Biochemist: The target is the cell division protein BolA, from Gammaproteobacteria, and the binder is a nanobody.

Target sequence: MQANELQQVLESKLTDCQVIVNGDDGRHFEVIAIGEVFATLSPVKKQQHVYSGLNELISSGAVHAVQIRTYTPEQWKDAEKLRVG

Starting nanobody: QVQLQESGGGLVQAGGSLRLSCTTSGRTSSIDQLSWFRQAPGEEREFVGAIFLDIGIIYYADSVKGRFTISRDNAKNTFYLQMNSLKTEDTAVYYCAASVNGVFTIDADDMDYWGQGTQVTVSS

Where do they meet?

Structural biologist: Every structure and outcome here is computed, with a model's interface score standing in for measurement. Numbering runs sequentially along each chain, not by an antibody scheme.

The nanobody's CDR2 lies on a helical patch around target Tyr51, Asn55 and Ile58. CDR3 pairs its backbone with target His64 and Val66 and reaches a loop carrying Arg27 and His28.

Biochemist: How does the first candidate, I55Q/Y59K, fare?

Structural biologist: It is predicted to impair binding severely. Binder Ile55 and Tyr59 both rest against target Tyr51, and Tyr59 also hydrogen-bonds to target Asn55. Flexible polar replacements probably cover this patch poorly, but there is no reliable pose to inspect. The starting design remains the parent.

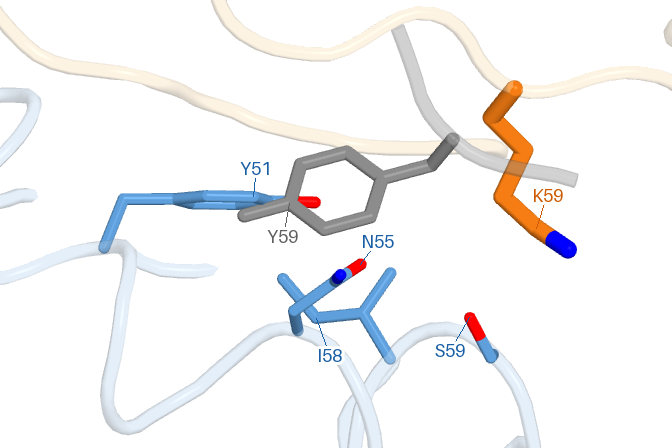
Y59K beside target Tyr51, Asn55 and Ile58, with the old side chain gray, the new one orange and target residues blue. Here and below, any dashes link polar atoms that lie close in one sampled model; the discussion ignores those that don't recur across predictions.

Biochemist: What about V103M?

Structural biologist: It is expected to enhance affinity and becomes the parent. In CDR3, valine touches target Gln67, whereas methionine lies against His28 and Ala65. Its extra reach plausibly fills that surface better.

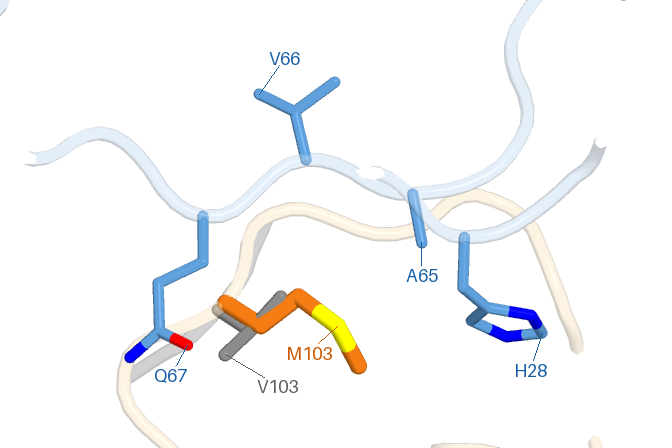
V103M near target His28, Ala65 and Gln67.

Biochemist: And Y59F/I106L/D110F?

Structural biologist: That is far inferior by the score and is dropped. Binder Tyr59 and Asp110 lose the groups that hydrogen-bond to target Asn55 and His28, while position 106 changes shape beside target His64. With no dependable pose and the mutations combined, none can be singled out.

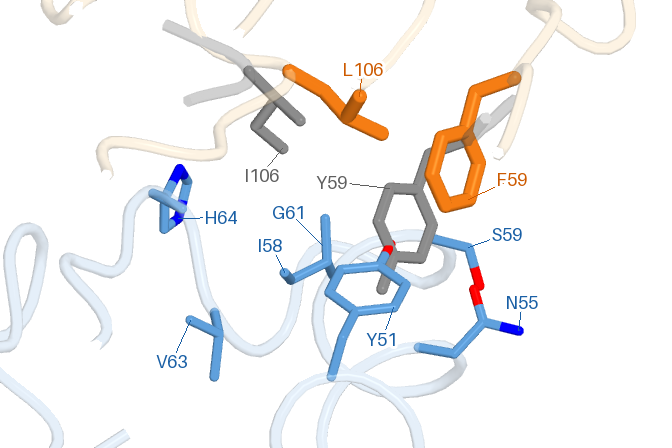
Y59F and I106L with target Asn55, Ile58 and His64.

Biochemist: What does F52V/F104Y do?

Structural biologist: It is expected to reduce affinity sharply, so the parent stays. Both phenylalanines contact target Tyr51, and binder Phe104 also meets target Ile58. Valine may be too short, or the added hydroxyl unwelcome among nonpolar neighbours, but the candidate cannot be placed with confidence.

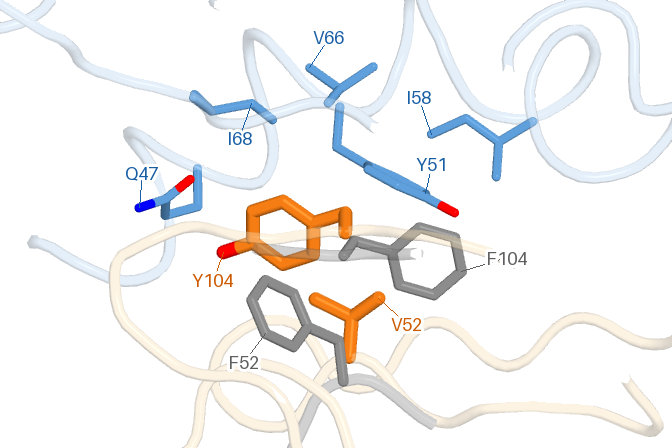
F104Y and F52V around target Tyr51, Ile58 and Val66.

Biochemist: And D107Y?

Structural biologist: It is predicted to impair binding greatly and is not kept. In CDR3, Asp107 forms a salt bridge with target Arg27 and a hydrogen bond to His64. Tyrosine gives up the charge, and in this parent it yields no trustworthy pose.

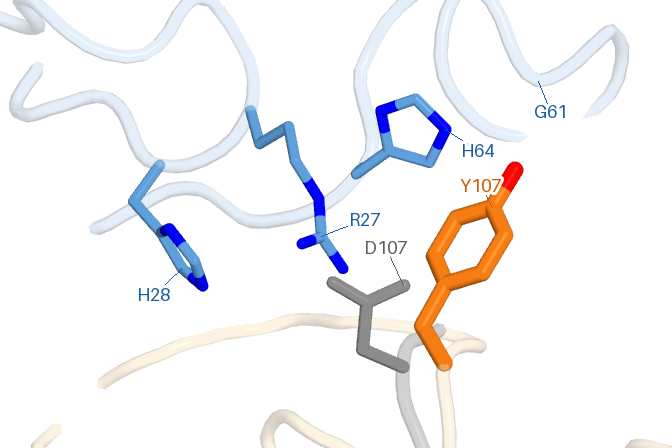
D107Y near target Arg27, His28 and His64.

Biochemist: What about F52L/D107Y?

Structural biologist: This is predicted to improve binding greatly and becomes the parent. Binder Leu52 touches target Tyr51, as phenylalanine does. Binder Tyr107 lacks the salt bridge but lies against target Arg27, His64 and Ala65, still hydrogen-bonding to His64. Binder Phe104 gains packing against target His64 and Val66, and framework Lys65 bonds to the backbone of target Ser59.

Since D107Y alone goes the other way, its effect depends on position 52, though the contacts don't show why. Nor do we know what F52L does alone.

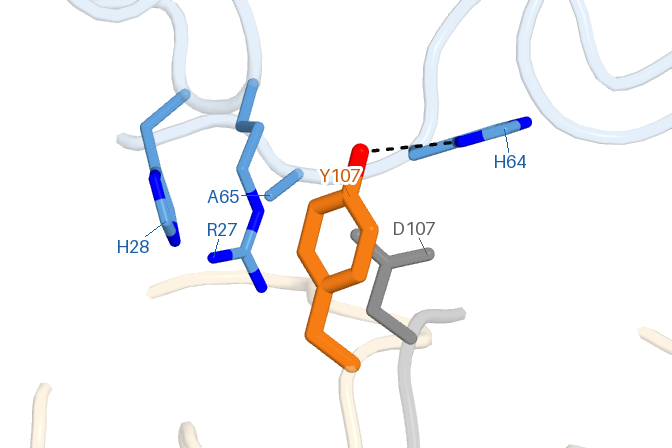
D107Y with target Arg27, His64 and Ala65.

Biochemist: How does Y59Q/I106L/Y107F compare?

Structural biologist: It is far inferior by the score, and the parent stands. Binder Gln59 trades packing on target Asn55 and Ile58 for hydrogen bonds to Tyr51 and Asn55. Binder Leu106 meets target Ile58 and loses the backbone bond to His64, while binder Phe107 lacks tyrosine's hydrogen bond to that histidine. A loosened hold on His64 may contribute.

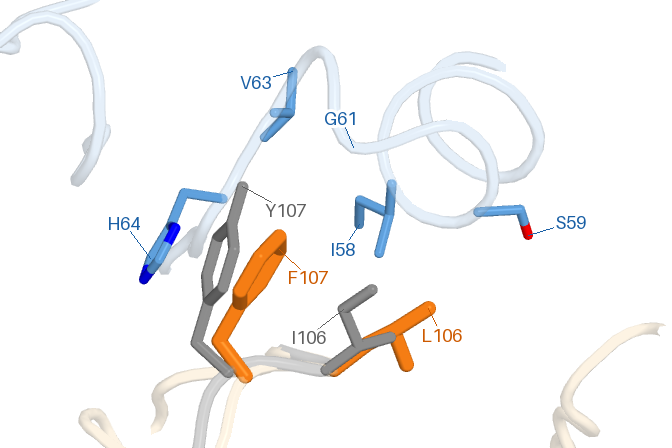
Y107F and I106L near target Ile58, Gly61 and His64, with the old binder laid onto the new pose.

Biochemist: And Y107D/D109E?

Structural biologist: It is expected to reduce affinity and is set aside. Binder Asp107 regains its salt bridge to target Arg27, and binder Glu109 keeps the one Asp109 makes there. But the ring's packing on target Arg27 and Ala65 is gone, suggesting that in this parent coverage is worth more than added charge.

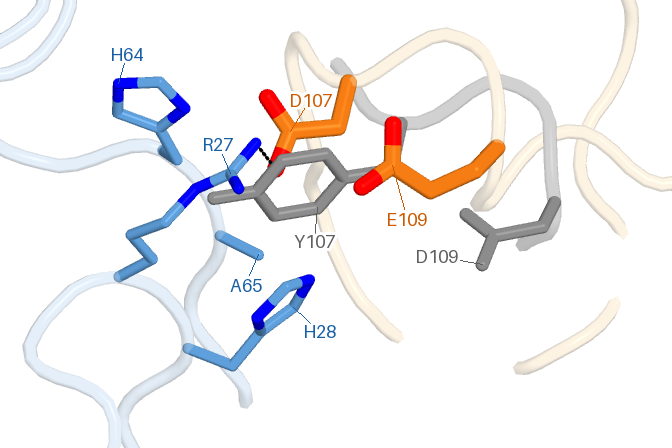
Y107D and D109E beside target Arg27, His64 and Ala65.

Biochemist: What happens with L52F/M103V/A108V?

Structural biologist: It is predicted to impair binding heavily, so the parent is unchanged. It reverts binder Leu52, on target Tyr51, and binder Met103, on target His28 and Gln67. Binder Ala108 has no stable contact. No credible pose emerges, which fits the earlier trouble pairing Phe52 with Tyr107 without isolating it.

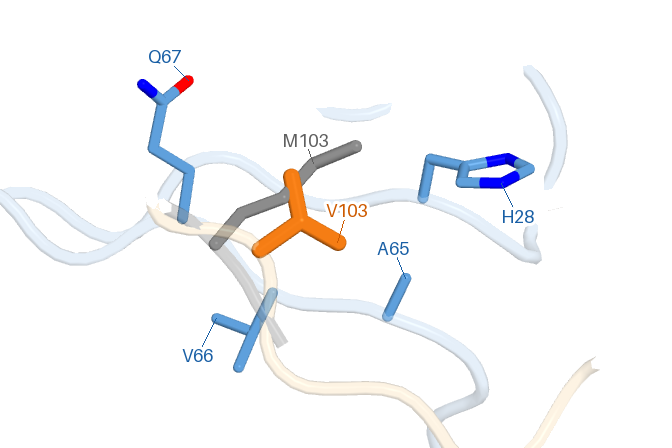
M103V near target His28, Ala65 and Gln67.

Biochemist: And T105Y/Y107Q/D110Q?

Structural biologist: That is far inferior by the score and is discarded. A bulky ring replaces binder Thr105 against target Ala65, position 107 loses its ring, and position 110 loses its charge beside target His28. Crowding or lost packing could be responsible, but the pose is too uncertain to tell.

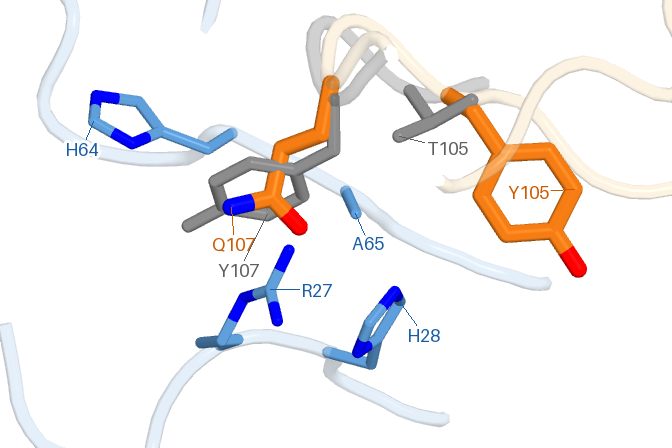
Y107Q and T105Y near target Arg27, His64 and Ala65, with the variant laid onto the earlier design's pose.

Biochemist: What about I55K/Y107F/D110E?

Structural biologist: It is expected to reduce affinity greatly and is not kept. The pose shifts. Binder Lys55 still touches target Gln47 but loses isoleucine's contact with Tyr51 and its backbone bond to Gln48. Binder Phe107 leaves target Arg27 and Ala65 for Gly61 and makes no hydrogen bond to His64. Binder Glu110 now reaches that histidine, apparently without compensating.

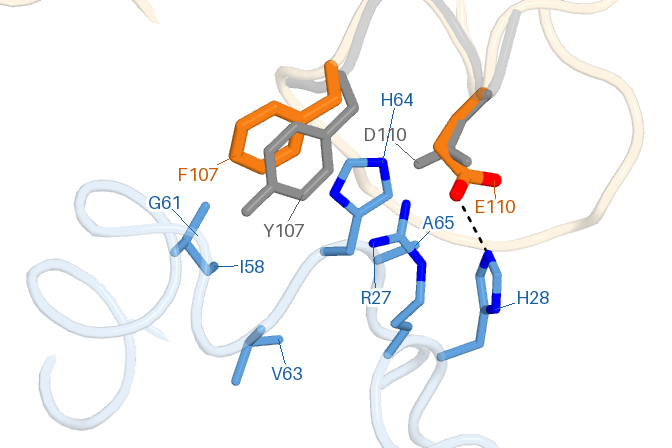
Y107F and D110E among target Arg27, His28, Gly61 and His64, with the old binder laid onto the new pose.

Biochemist: How does D54E/I55L/T105S fare?

Structural biologist: It is superior by the score and becomes the parent. Binder Leu55 keeps isoleucine's contacts and adds target Val44, a suitably nonpolar partner. Binder position 54 only grazes that valine either way, and Ser105, like threonine, sits on target Ala65. Binder Met103 also gains target Val66. The broader packing may explain the gain, though no mutation is tested separately.

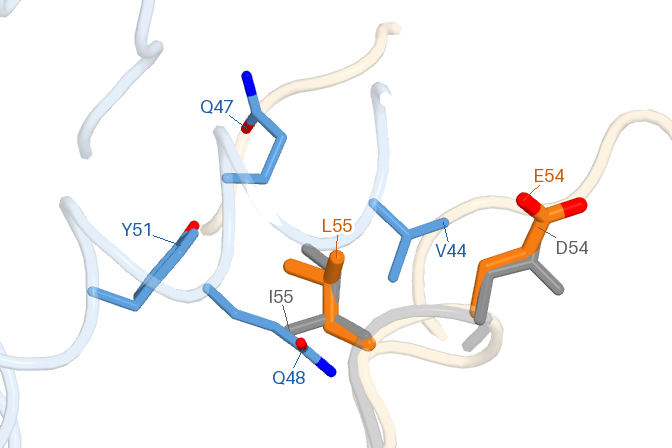
I55L and D54E beside target Val44, Gln47, Gln48 and Tyr51.

Biochemist: And M103I/S105T/Y107D?

Structural biologist: It is predicted to impair binding substantially, so the parent stays. Binder Ile103 keeps target Gln67 but loses His28 and Val66. Binder Asp107 hydrogen-bonds to target His28 and His64 but gives up packing on Arg27 and Ala65. Binder Thr105 adds a bond to target His64's backbone. The new hydrogen bonds seem not to repay the lost packing.

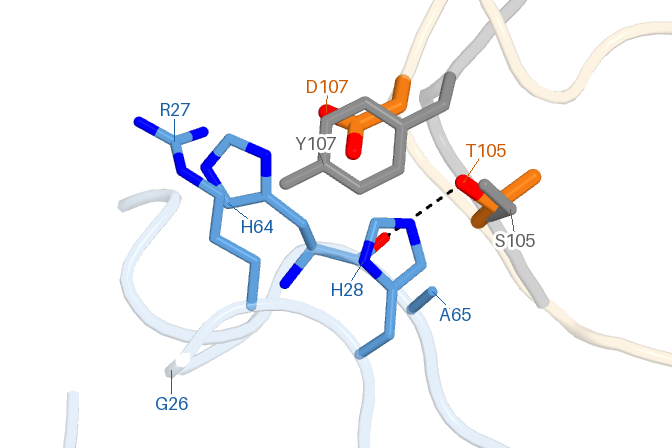
Y107D and S105T with target Arg27, His28, His64 and Ala65.

Biochemist: What does D32N/D109E do?

Structural biologist: It is about level by the score, and the parent is retained. Position 32, in CDR1, has no lasting target contact with either residue, and both acids at 109 pair with target Arg27. Binder Phe104 loses contact with target Tyr51 at no evident cost.

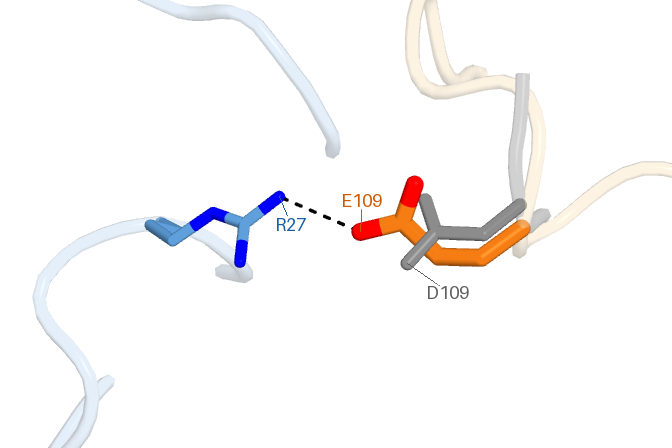
D109E beside target Arg27.

Biochemist: What about L55I/F104Y/D109L?

Structural biologist: It is expected to reduce affinity sharply and is dropped. Binder Ile55 loses target Val44 and Gln47. Binder Tyr104 keeps the backbone bond to target Val66 but no longer packs against it or His64. Binder Leu109 cannot form the salt bridge to target Arg27. Any of these losses could matter.

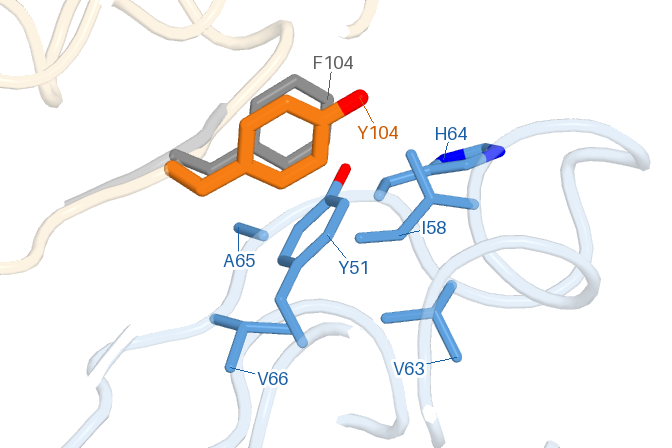
F104Y among target Tyr51, Ile58, His64 and Val66.

Biochemist: And D32N alone?

Structural biologist: It is predicted to leave binding essentially unchanged and is not carried forward. Neither side chain engages the target steadily, which probably makes the charge unimportant here.

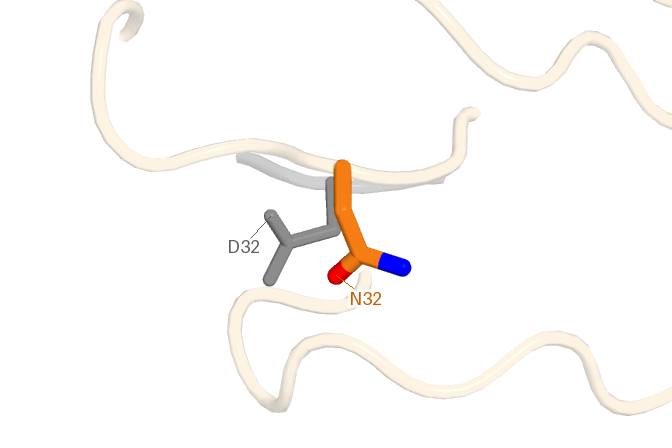
D32N, with no target residue close enough to draw.

Biochemist: And D109E alone?

Structural biologist: Affinity is expected to stay about the same, so the parent keeps Asp109. The salt bridge with target Arg27 persists, presumably because flexible arginine accommodates either length of acid.

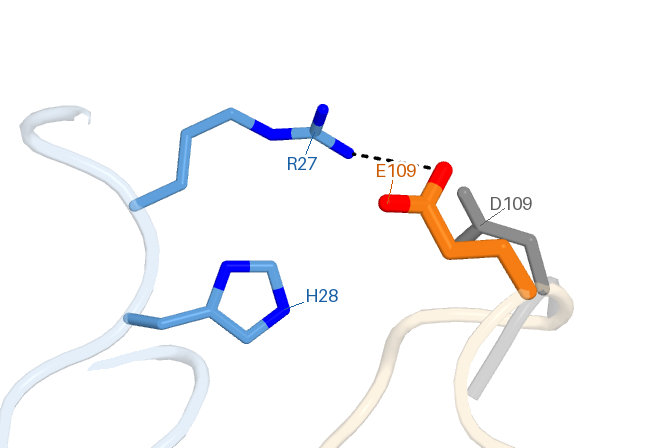
D109E near target Arg27 and His28.

Biochemist: Which design is best overall?

Structural biologist: The one carrying F52L/D54E/I55L/V103M/T105S/D107Y. It is far superior to the start by the score, and its interface is confidently predicted.

Final sequence: QVQLQESGGGLVQAGGSLRLSCTTSGRTSSIDQLSWFRQAPGEEREFVGAILLELGIIYYADSVKGRFTISRDNAKNTFYLQMNSLKTEDTAVYYCAASVNGMFSIYADDMDYWGQGTQVTVSS

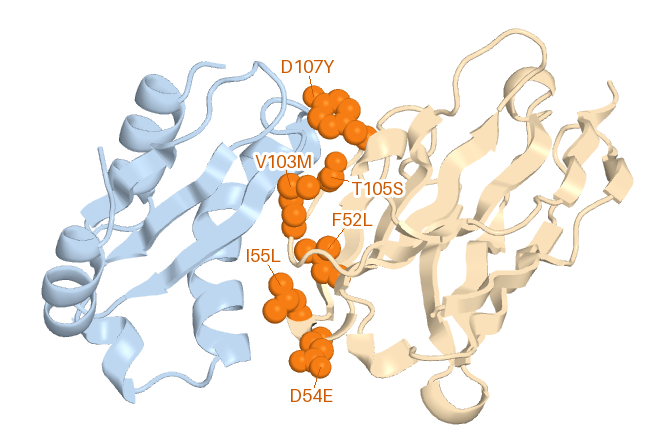
The final complex, with the target pale blue, the binder pale orange and side chains that differ from the start as orange spheres.

Biochemist: So what does this target want from a binder?

Structural biologist: On the helical patch, the predictions favor leucines at binder positions 52 and 55, joining Ile57 around target Tyr51, with binder Tyr59 against target Asn55 and Ile58.

In CDR3, they favor a long, nonpolar Met103, with Phe104 and Ile106 making backbone bonds to target Val66 and His64, and a small residue at 105. Binder Tyr107 offers both a broad ring and a hydrogen bond to target His64, but is favored only alongside binder Leu52. Either acid at binder 109 suits target Arg27, and binder Asp110 is retained beside target His28.

The predictions disfavor candidates with glutamine or lysine at binder 55 or 59, a beta-branched residue at 103, tyrosine at 104, leucine at 106 or phenylalanine at 107. Most of those warnings come from combined mutations, so each is tentative for its own position.